The target is a Gnk2-homologous domain-containing protein from a plant of the 50 kb inversion clade; the sequence here may be one domain of it. The site is a face of beta strands and adjoining loops, mixing hydrophobic and charged side chains. All structures and binding outcomes here are computed, not measured.

Target sequence: MGKTIHQLQIFLQTNVTNMPYSNYLAISSVFFFLFSSSFFFSTKATPIYTSHVCTDSTKNQPNTTFQTNLNLLLSSLSSLSSNATEPTQFYKTTIATETPNPVKGLFLCRGDTLASACYDCVTTAATDLKRWCPVQKEAIIWYDVCMVRYSNHYLNNIVPKLRM

Starting minibinder, 84 residues: MEAEEILERGIELYEEIVEAGEDDPEEIDELIEQIQEALDELREILEENPSDEAKTEEIKEYLKVLFQRFNAGLRRAFTKREQQ

In silico complex, binder last:
């Protein structure tokens, strides 16, 4: 294990000393960079999908105004997750509150995660929700490090009013 | 509030989420807000004790456990409602 790394270092050092052969130098540099990047910058974990539910079963055609408001909501959630020096990495918001097509949404990130992991997860969730729930007005998606939910009715603690 | 008490409260909210999901999905939104408060309190303890490595790892594990339990309850509740 350690011997392999040592032998690689000797090989790279030998090729670097052959300056007249710039092709070998460029190949060695790219090879070293690729290995270093893999070991050195493997800190970004892809969010791991768990499950989703598209809960509004109305089979109507897509509502263009609602979809516009939903896209704005999901973009807002992604943007706000990138500002997360916030303690919980939690945020909820409502788009188009005083119109016929309101959209409420929230994200919750795992509290032990970095803000960058929260952002990557919420942004991935926004993309996947648009792809997997293209016509639903309510949906929720779970990953190992975040959850994202939207609804045209329910997100707040005003439960009876939302059912009316 | 002590970290263990916050975790216990979060676990109790998990049980409430499962029960509410069988009856009323709007109550799930309210429970999400209560879970968020518990997560915020744990995170504040973490930020107040940055040099205590053992406390830091304990709180991080609590944050992870609470998140996992909460979302498992939500998944179960929404899955049951969709089957109806």
């Amino acid at each position: 294990m350690g011997k392999t790394i040592h032998q690689l270092q000797i090989f790279l050092q030998t090729n670097v000393t052959n300056m007249p052969y710039s092709n070998y130098l460029a190949i060695s540099s790219v090879f070293f960079f690729l290995f270093s990047s893999s070991f050195f910058f493997s800190t970004k974990a892809t969010p791991i999908y768990t499950s989703h539910v598209c809960t509004d079963s109305t089979k109507n055609q897509p509502n263009t105004t609602f979809q516009t408001n939903l896209n704005l909501l999901l973009s807002s959630l992604s943007s706000l997750s990138s500002n997360a020096t916030e303690p919980t990495q939690f945020y909820k918001t409502t788009i188009a509150t005083e119109t016929p097509n309101p959209v409420k949404g929230l994200f919750l990130c795992r509290g032990d995660t970095l803000a960058s992991a929260c952002y990557d997860c919420v942004t991935t969730a926004a993309t996947d929700l648009k792809r997997w729930c293209p016509v639903q007005k309510e949906a929720i998606i779970w990953y190992d490090v975040c959850m994202v939910r939207y609804s045209n009715h329910y997100l707040n603690n005003i439960v009876p009013k939302l059912r009316m | 509030m002590e970290a263990e008490e916050i975790l216990e409260r979060g676990i109790e909210l998990y049980e409430e989420i499962v029960e509410a999901g069988e009856d009323d999905p709007e109550e799930i939104d309210e429970l999400i807000e209560q879970i968020q408060e518990a997560l915020d309190e744990l995170r504040e303890i973490l930020e107040e004790n940055p040099s205590d490595e053992a406390k830091t790892e304990e709180i991080k594990e609590y944050l992870k456990v609470l998140f996992q339990r909460f979302n498992a309850g939500l998944r179960r509740a929404f899955t049951k409602r969709e089957q109806q």

Binder helix 2 lies against target F90, L106 and L108, with salt bridges from binder D29 to target R149 and binder E33 to target K92. Helix 3 runs from the target loop at R110 to D112 across to W142 and V53. Each round mutates the template, meaning the best design so far.

Round 1. Introduced into the template, F67L/L74F produces a large predicted loss in binding. On helix 3, binder F67 rests against target L108, C109, R110, V145 and C146, while binder L74 touches target W142. One mutation removes a ring and the other adds one, and the model cannot place the variant reliably. This round does not separate their effects.

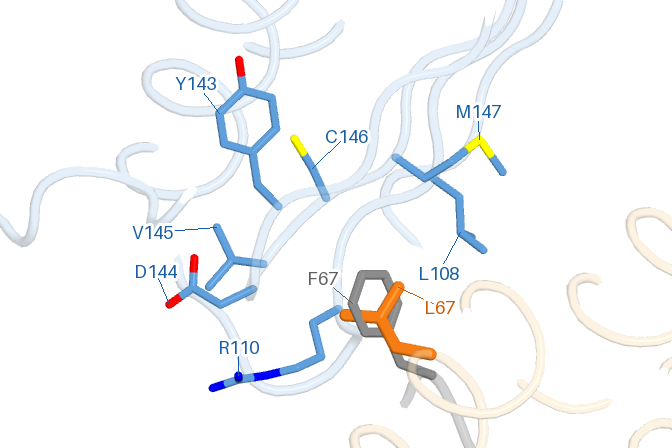
F67L is overlaid on the earlier pose, with the old side chain gray, the new one orange and target residues, including L108, R110 and V145, blue. In every panel, a dashed line is a polar contact in that particular model; the discussion ignores those that don't recur across predictions.

Round 2. Per the model, F67L alone greatly impairs recognition of the target. No dependable pose emerges, so this mutation is enough for a loss like that of round 1. Leucine is still hydrophobic, but probably lacks the reach and flat surface to cover the target from L108 to C146.

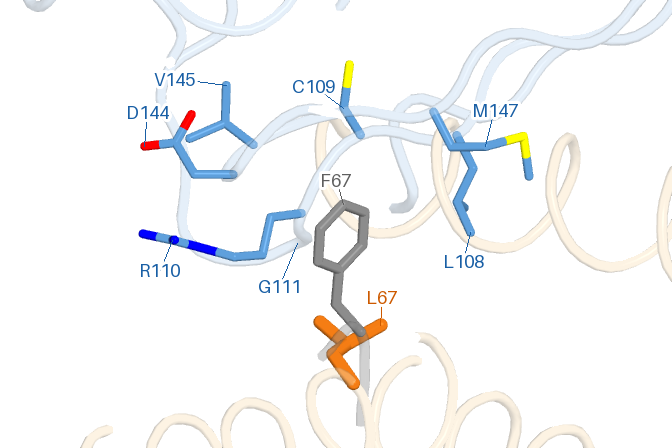
F67L is laid onto the earlier pose beside target L108, C109, R110 and V145.

Round 3. The F70D/F78R variant is predicted to be a much weaker binder than the template. Binder F70 originally contacts target L108, and binder F78 sits among target V53, I140, W142 and R149. The variant's placement is uncertain. Putting charges on these mostly nonpolar patches is plausibly costly, especially arginine near target R149, but either mutation could be responsible.

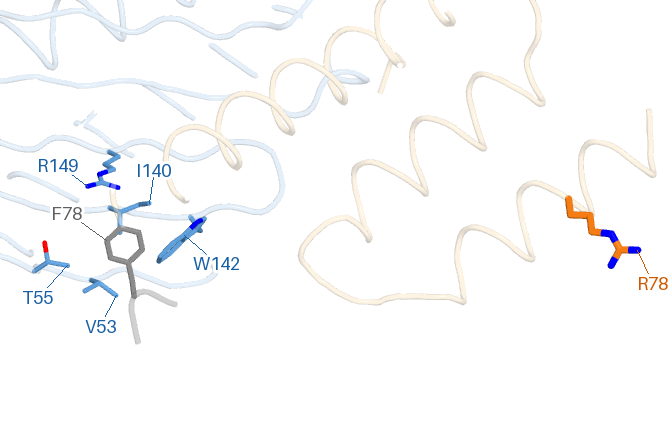
F78R is superimposed on the earlier pose among target V53, I140, W142 and R149.

Round 4. The modelled interaction of the D40E/F67E variant loses much of its strength against the template. Binder D40, on helix 2, has no lasting target contact, whereas F67 has many, and the variant finds no convincing fit. Burying a carboxylate in place of the ring is the likelier cause, given round 2, though it is not isolated here.

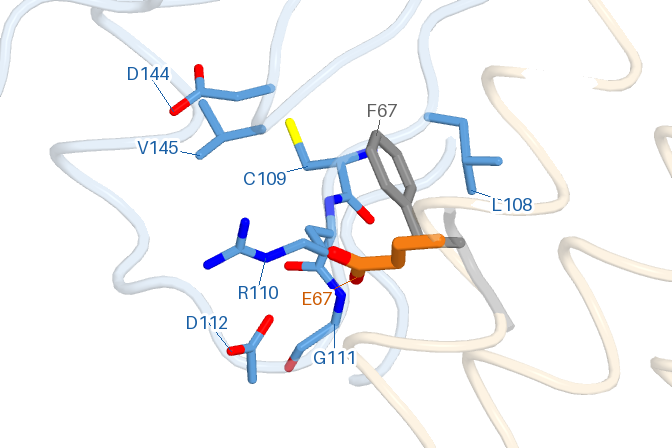
F67E is laid onto the earlier pose near target L108, R110, D144 and V145.

Round 5 looks at F70K. Predicted call: sharply reduces binding. The ring that leans on target L108 becomes a flexible, charged chain, and no trustworthy complex results. Together with round 3, this suggests that binder position 70 tolerates charge poorly beside that leucine.

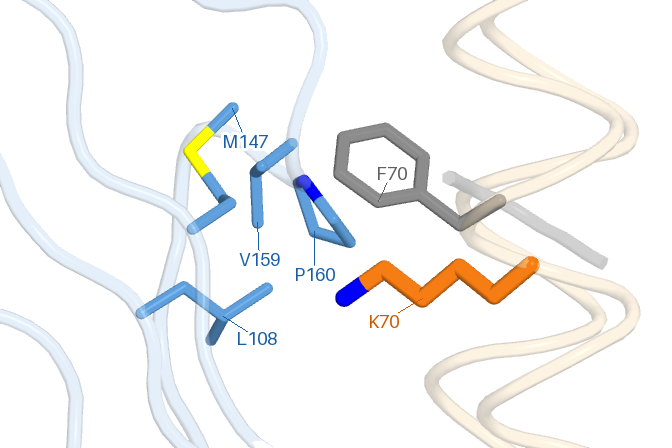
F70K is shown with target L108, M147, V159 and P160.

Round 6. Introduced into the template, R43H produces a large computed loss in binding. Binder R43, on helix 2, only grazes target Q89 and G111, and the variant cannot be positioned with confidence. Histidine is shorter and mostly neutral, so reach or charge may matter, but such light contacts do not explain so large a loss.

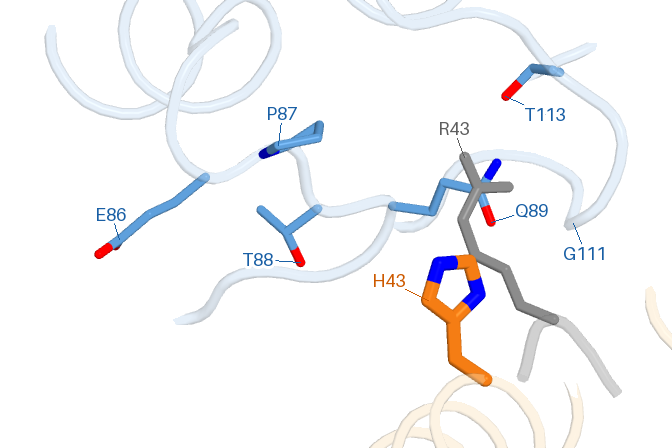
R43H is shown with target E86, Q89 and G111.

Round 7. Per the model, K64M severely impairs recognition of the target. Binder K64, on helix 3, lies along target R110; the methionine variant has no reliable pose. Methionine keeps a long chain but drops the amine, which may be useful beside a charged target loop that also carries D112.

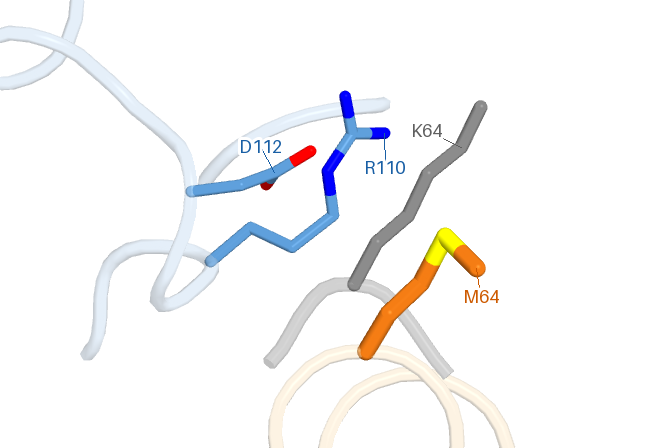
K64M is shown beside target R110 and D112.

Round 8. The P25S variant is expected to be a far weaker binder than the template. Binder P25 makes no consistent target contact and the variant's binding mode is unresolved, so contacts offer no explanation. Proline may help set the backbone at the start of helix 2.

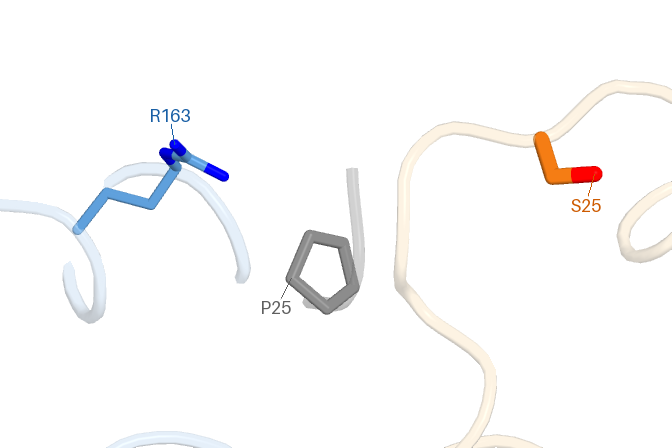
P25S is overlaid on the earlier pose with target R163.

Round 9. The predicted interaction of the K64L variant loses strength against the template. Leucine still touches target R110, but the binder shifts, and its E30 picks up target I158. Both nonpolar replacements at position 64 fare worse, this one less drastically, which suggests that packing alone does not replace lysine's charge. The starting design remains the template.

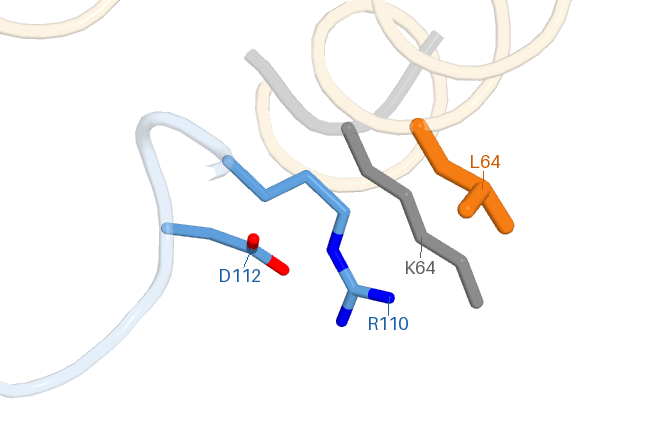
K64L is shown beside target R110 and D112.

Round 10 looks at E82A. Predicted call: enhances binding. Near the end of helix 3, binder E82 presses on target V53, while alanine only brushes it. Removing a carboxylate from beside a hydrophobic side chain may lower the cost of shedding water.

The binder also repositions. Its I32 gains target F90 and its R43 gains target E86, although its E47 comes close to the like charge of E86. The benefit could be local or could follow from this shift. E82A enters the template.

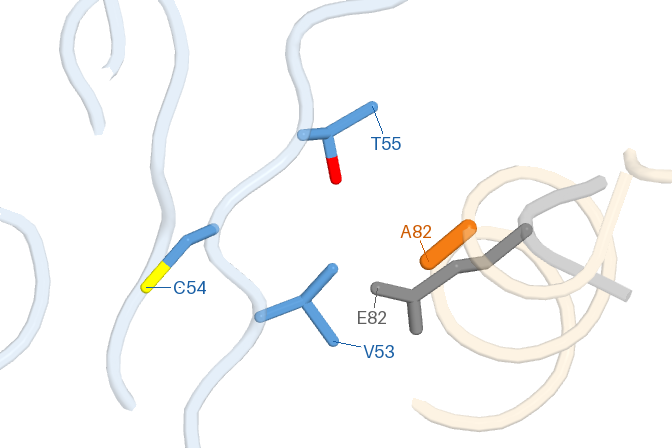
E82A is shown with target V53, C54 and T55.

Round 11. Introduced into the template, P25A/F67Y produces a large predicted loss in binding. Binder P25 now lightly touches target Y154, and F67 holds its original patch. The variant yields no credible pose. Tyrosine's hydroxyl may lack room or a partner there, but replacing P25 was already costly in round 8, so neither mutation can be singled out.

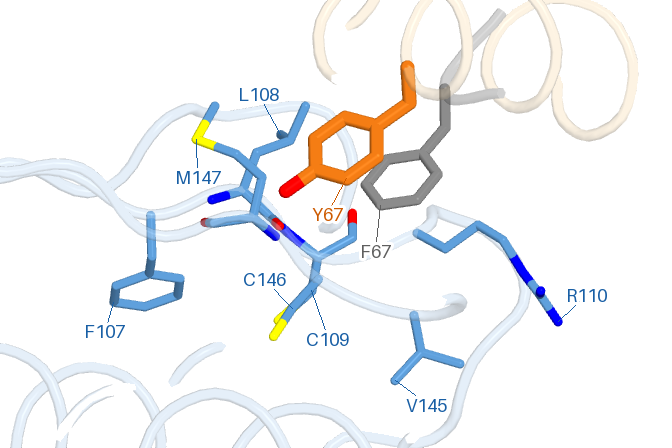
F67Y is laid onto the earlier pose among target L108, C109, R110, V145 and C146.

Round 12. Per the model, L39Q enhances recognition of the target. Binder L39, on helix 2, nestles against target T88, F90 and L108. Glutamine instead hydrogen-bonds to the backbone of target C109 and G111 and lies against R110 and G111. Its amide can satisfy backbone groups that leucine cannot, a plausible source of the gain.

The pose moves again, adding contacts from binder D29, I32 and E33 to target L106, L108 and F90, respectively. Binder R43 and E47 both leave target E86, ending the close approach of two acids, which may also help. The template now carries L39Q/E82A.

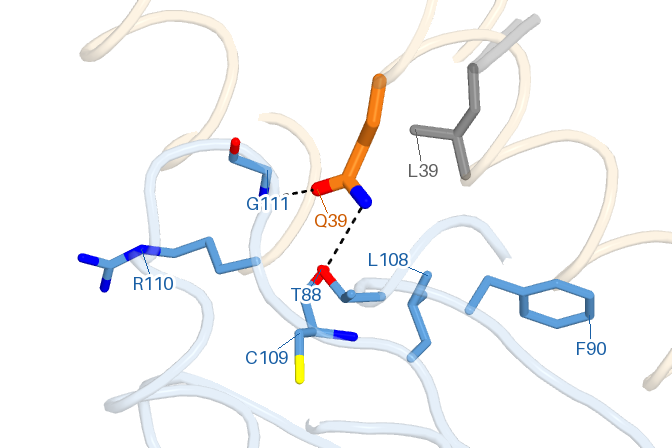
L39Q is shown with target T88, F90, L108, C109 and G111.

Round 13. The I28L variant is about the same as the template in predicted binding. Binder I28, on helix 2, has no stable target contact. Leucine reaches target R149, but binder F78 loses its contact with that same residue. The two changes may cancel, and the mutation is not kept.

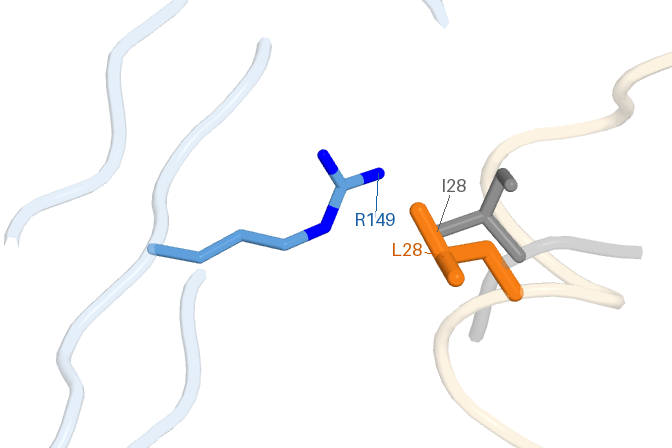
I28L is shown near target R149, with the old binder laid onto the new pose.

Round 14. The computed interaction of the Q36T variant roughly keeps the strength of the template. Binder Q36, on helix 2, spans target Q89, F90 and L108; the shorter threonine retains only F90. Binder I35 gains target L108, perhaps compensating, while binder D29 loses target Y154. The template keeps Q36.

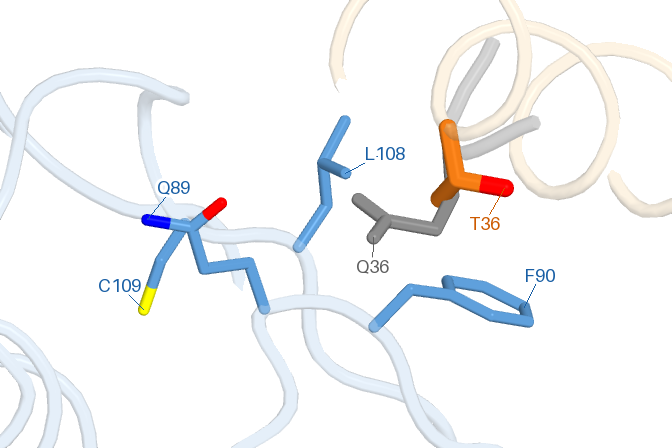
Q36T is shown with target Q89, F90 and L108.

Round 15 looks at Q34K. Predicted call: leaves binding essentially unchanged. Binder Q34, on helix 2, just skims target L162, and lysine finds no regular partner. The position seems peripheral enough to accept a positive charge without benefit, and the template stays as it is.

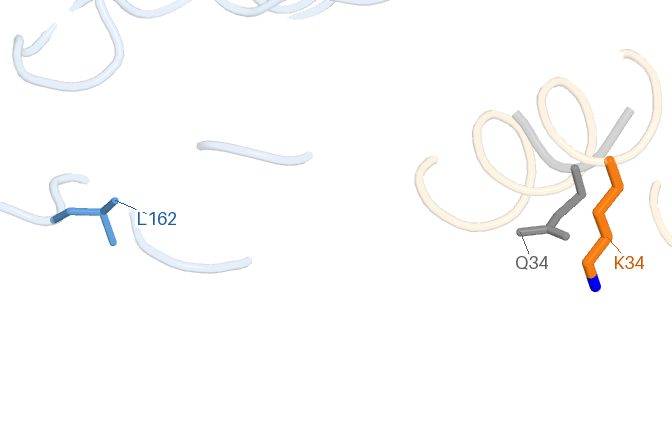
Q34K is shown near target L162.

Round 16. Introduced into the template, E30Y produces no appreciable change in modelled binding. Binder E30, on helix 2, contacts target L162, whereas tyrosine does not settle on the target. Elsewhere, binder I28 gains target R149 and binder Q39 loses its packing against target G111. A ring with no surface to cover apparently adds little, so E30 stays.

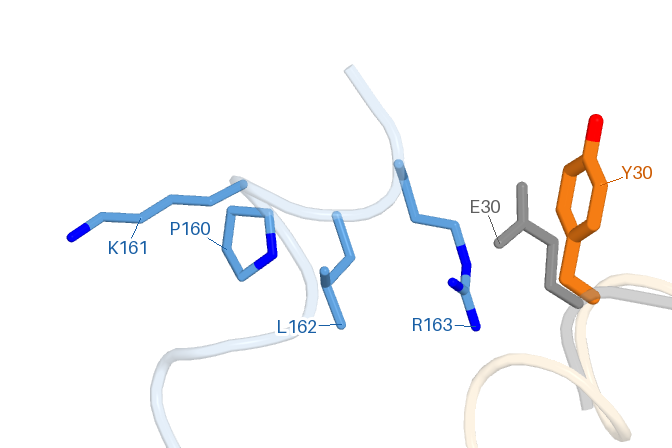
E30Y is shown with target P160, K161, L162 and R163.

Round 17. Per the model, L7F/F78M enhances recognition of the target. Binder position 7, on helix 1, has no steady contact as either residue, so any effect is probably through the binder's own packing. Binder M78 keeps target I140 and W142 but gives up R149. Nearby, binder L74 gains target I140, R81 gains target E138 and A82 gains target T55, while R75 loses target T50.

Flexible methionine may let the end of helix 3 settle onto the strands, but neither mutation is tested alone. Both are carried forward.

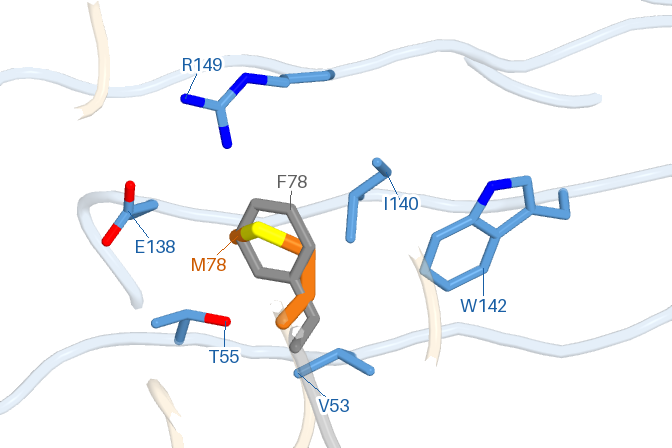
F78M is shown with target T55, E138, I140, W142 and R149.

The best design overall is L7F/L39Q/F78M/E82A. It is predicted to bind far better than the start, and its interface is modelled with confidence.

Final sequence: MEAEEIFERGIELYEEIVEAGEDDPEEIDELIEQIQEAQDELREILEENPSDEAKTEEIKEYLKVLFQRFNAGLRRAMTKRAQQ

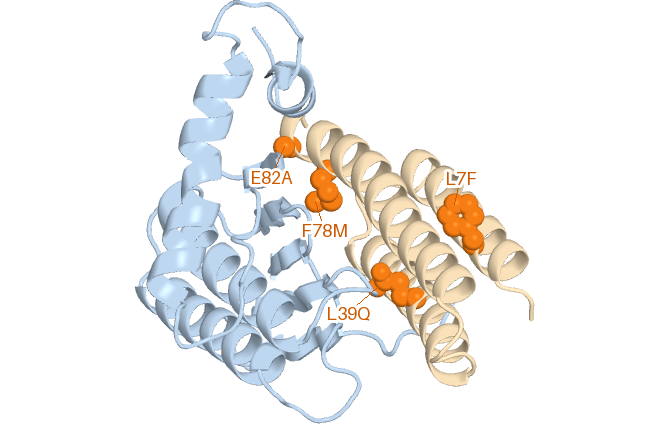
The whole final complex shows the target in pale blue and the binder in pale orange, with side chains that differ from the start as orange spheres.

For this target, the predictions favor a hydrophobic center with polar contacts around it. On helix 3, they favor phenylalanine at binder position 67, covering target L108 to R110, V145 and C146; every variant that replaces it fares much worse. Binder L74 and M78 offer nonpolar surface to target I140 and W142, and binder N71 hydrogen-bonds to W142. Alanine is preferred to glutamate at position 82. On helix 2, binder I32 covers target F90, L106, L108 and M147, and glutamine is preferred to leucine at 39, where it can bond to the backbone of target C109 and G111.

Around that center, the final model has salt bridges from binder E26, D29, E33 and R81 to target K104, R149, K92 and E138, respectively. These, like I32 and N71, are supported by modelled contacts alone, as no round mutates them. Binder positions 28, 30, 34 and 36 each tolerate the one substitution tried, without gain.

The predictions favor keeping binder P25, R43 and K64, which finally meet target H153 and Y154, Q89 and G111, and R110 and D112, respectively. They argue against shrinking F67, making position 64 nonpolar, and placing a charge at 70 or, less certainly, at 78.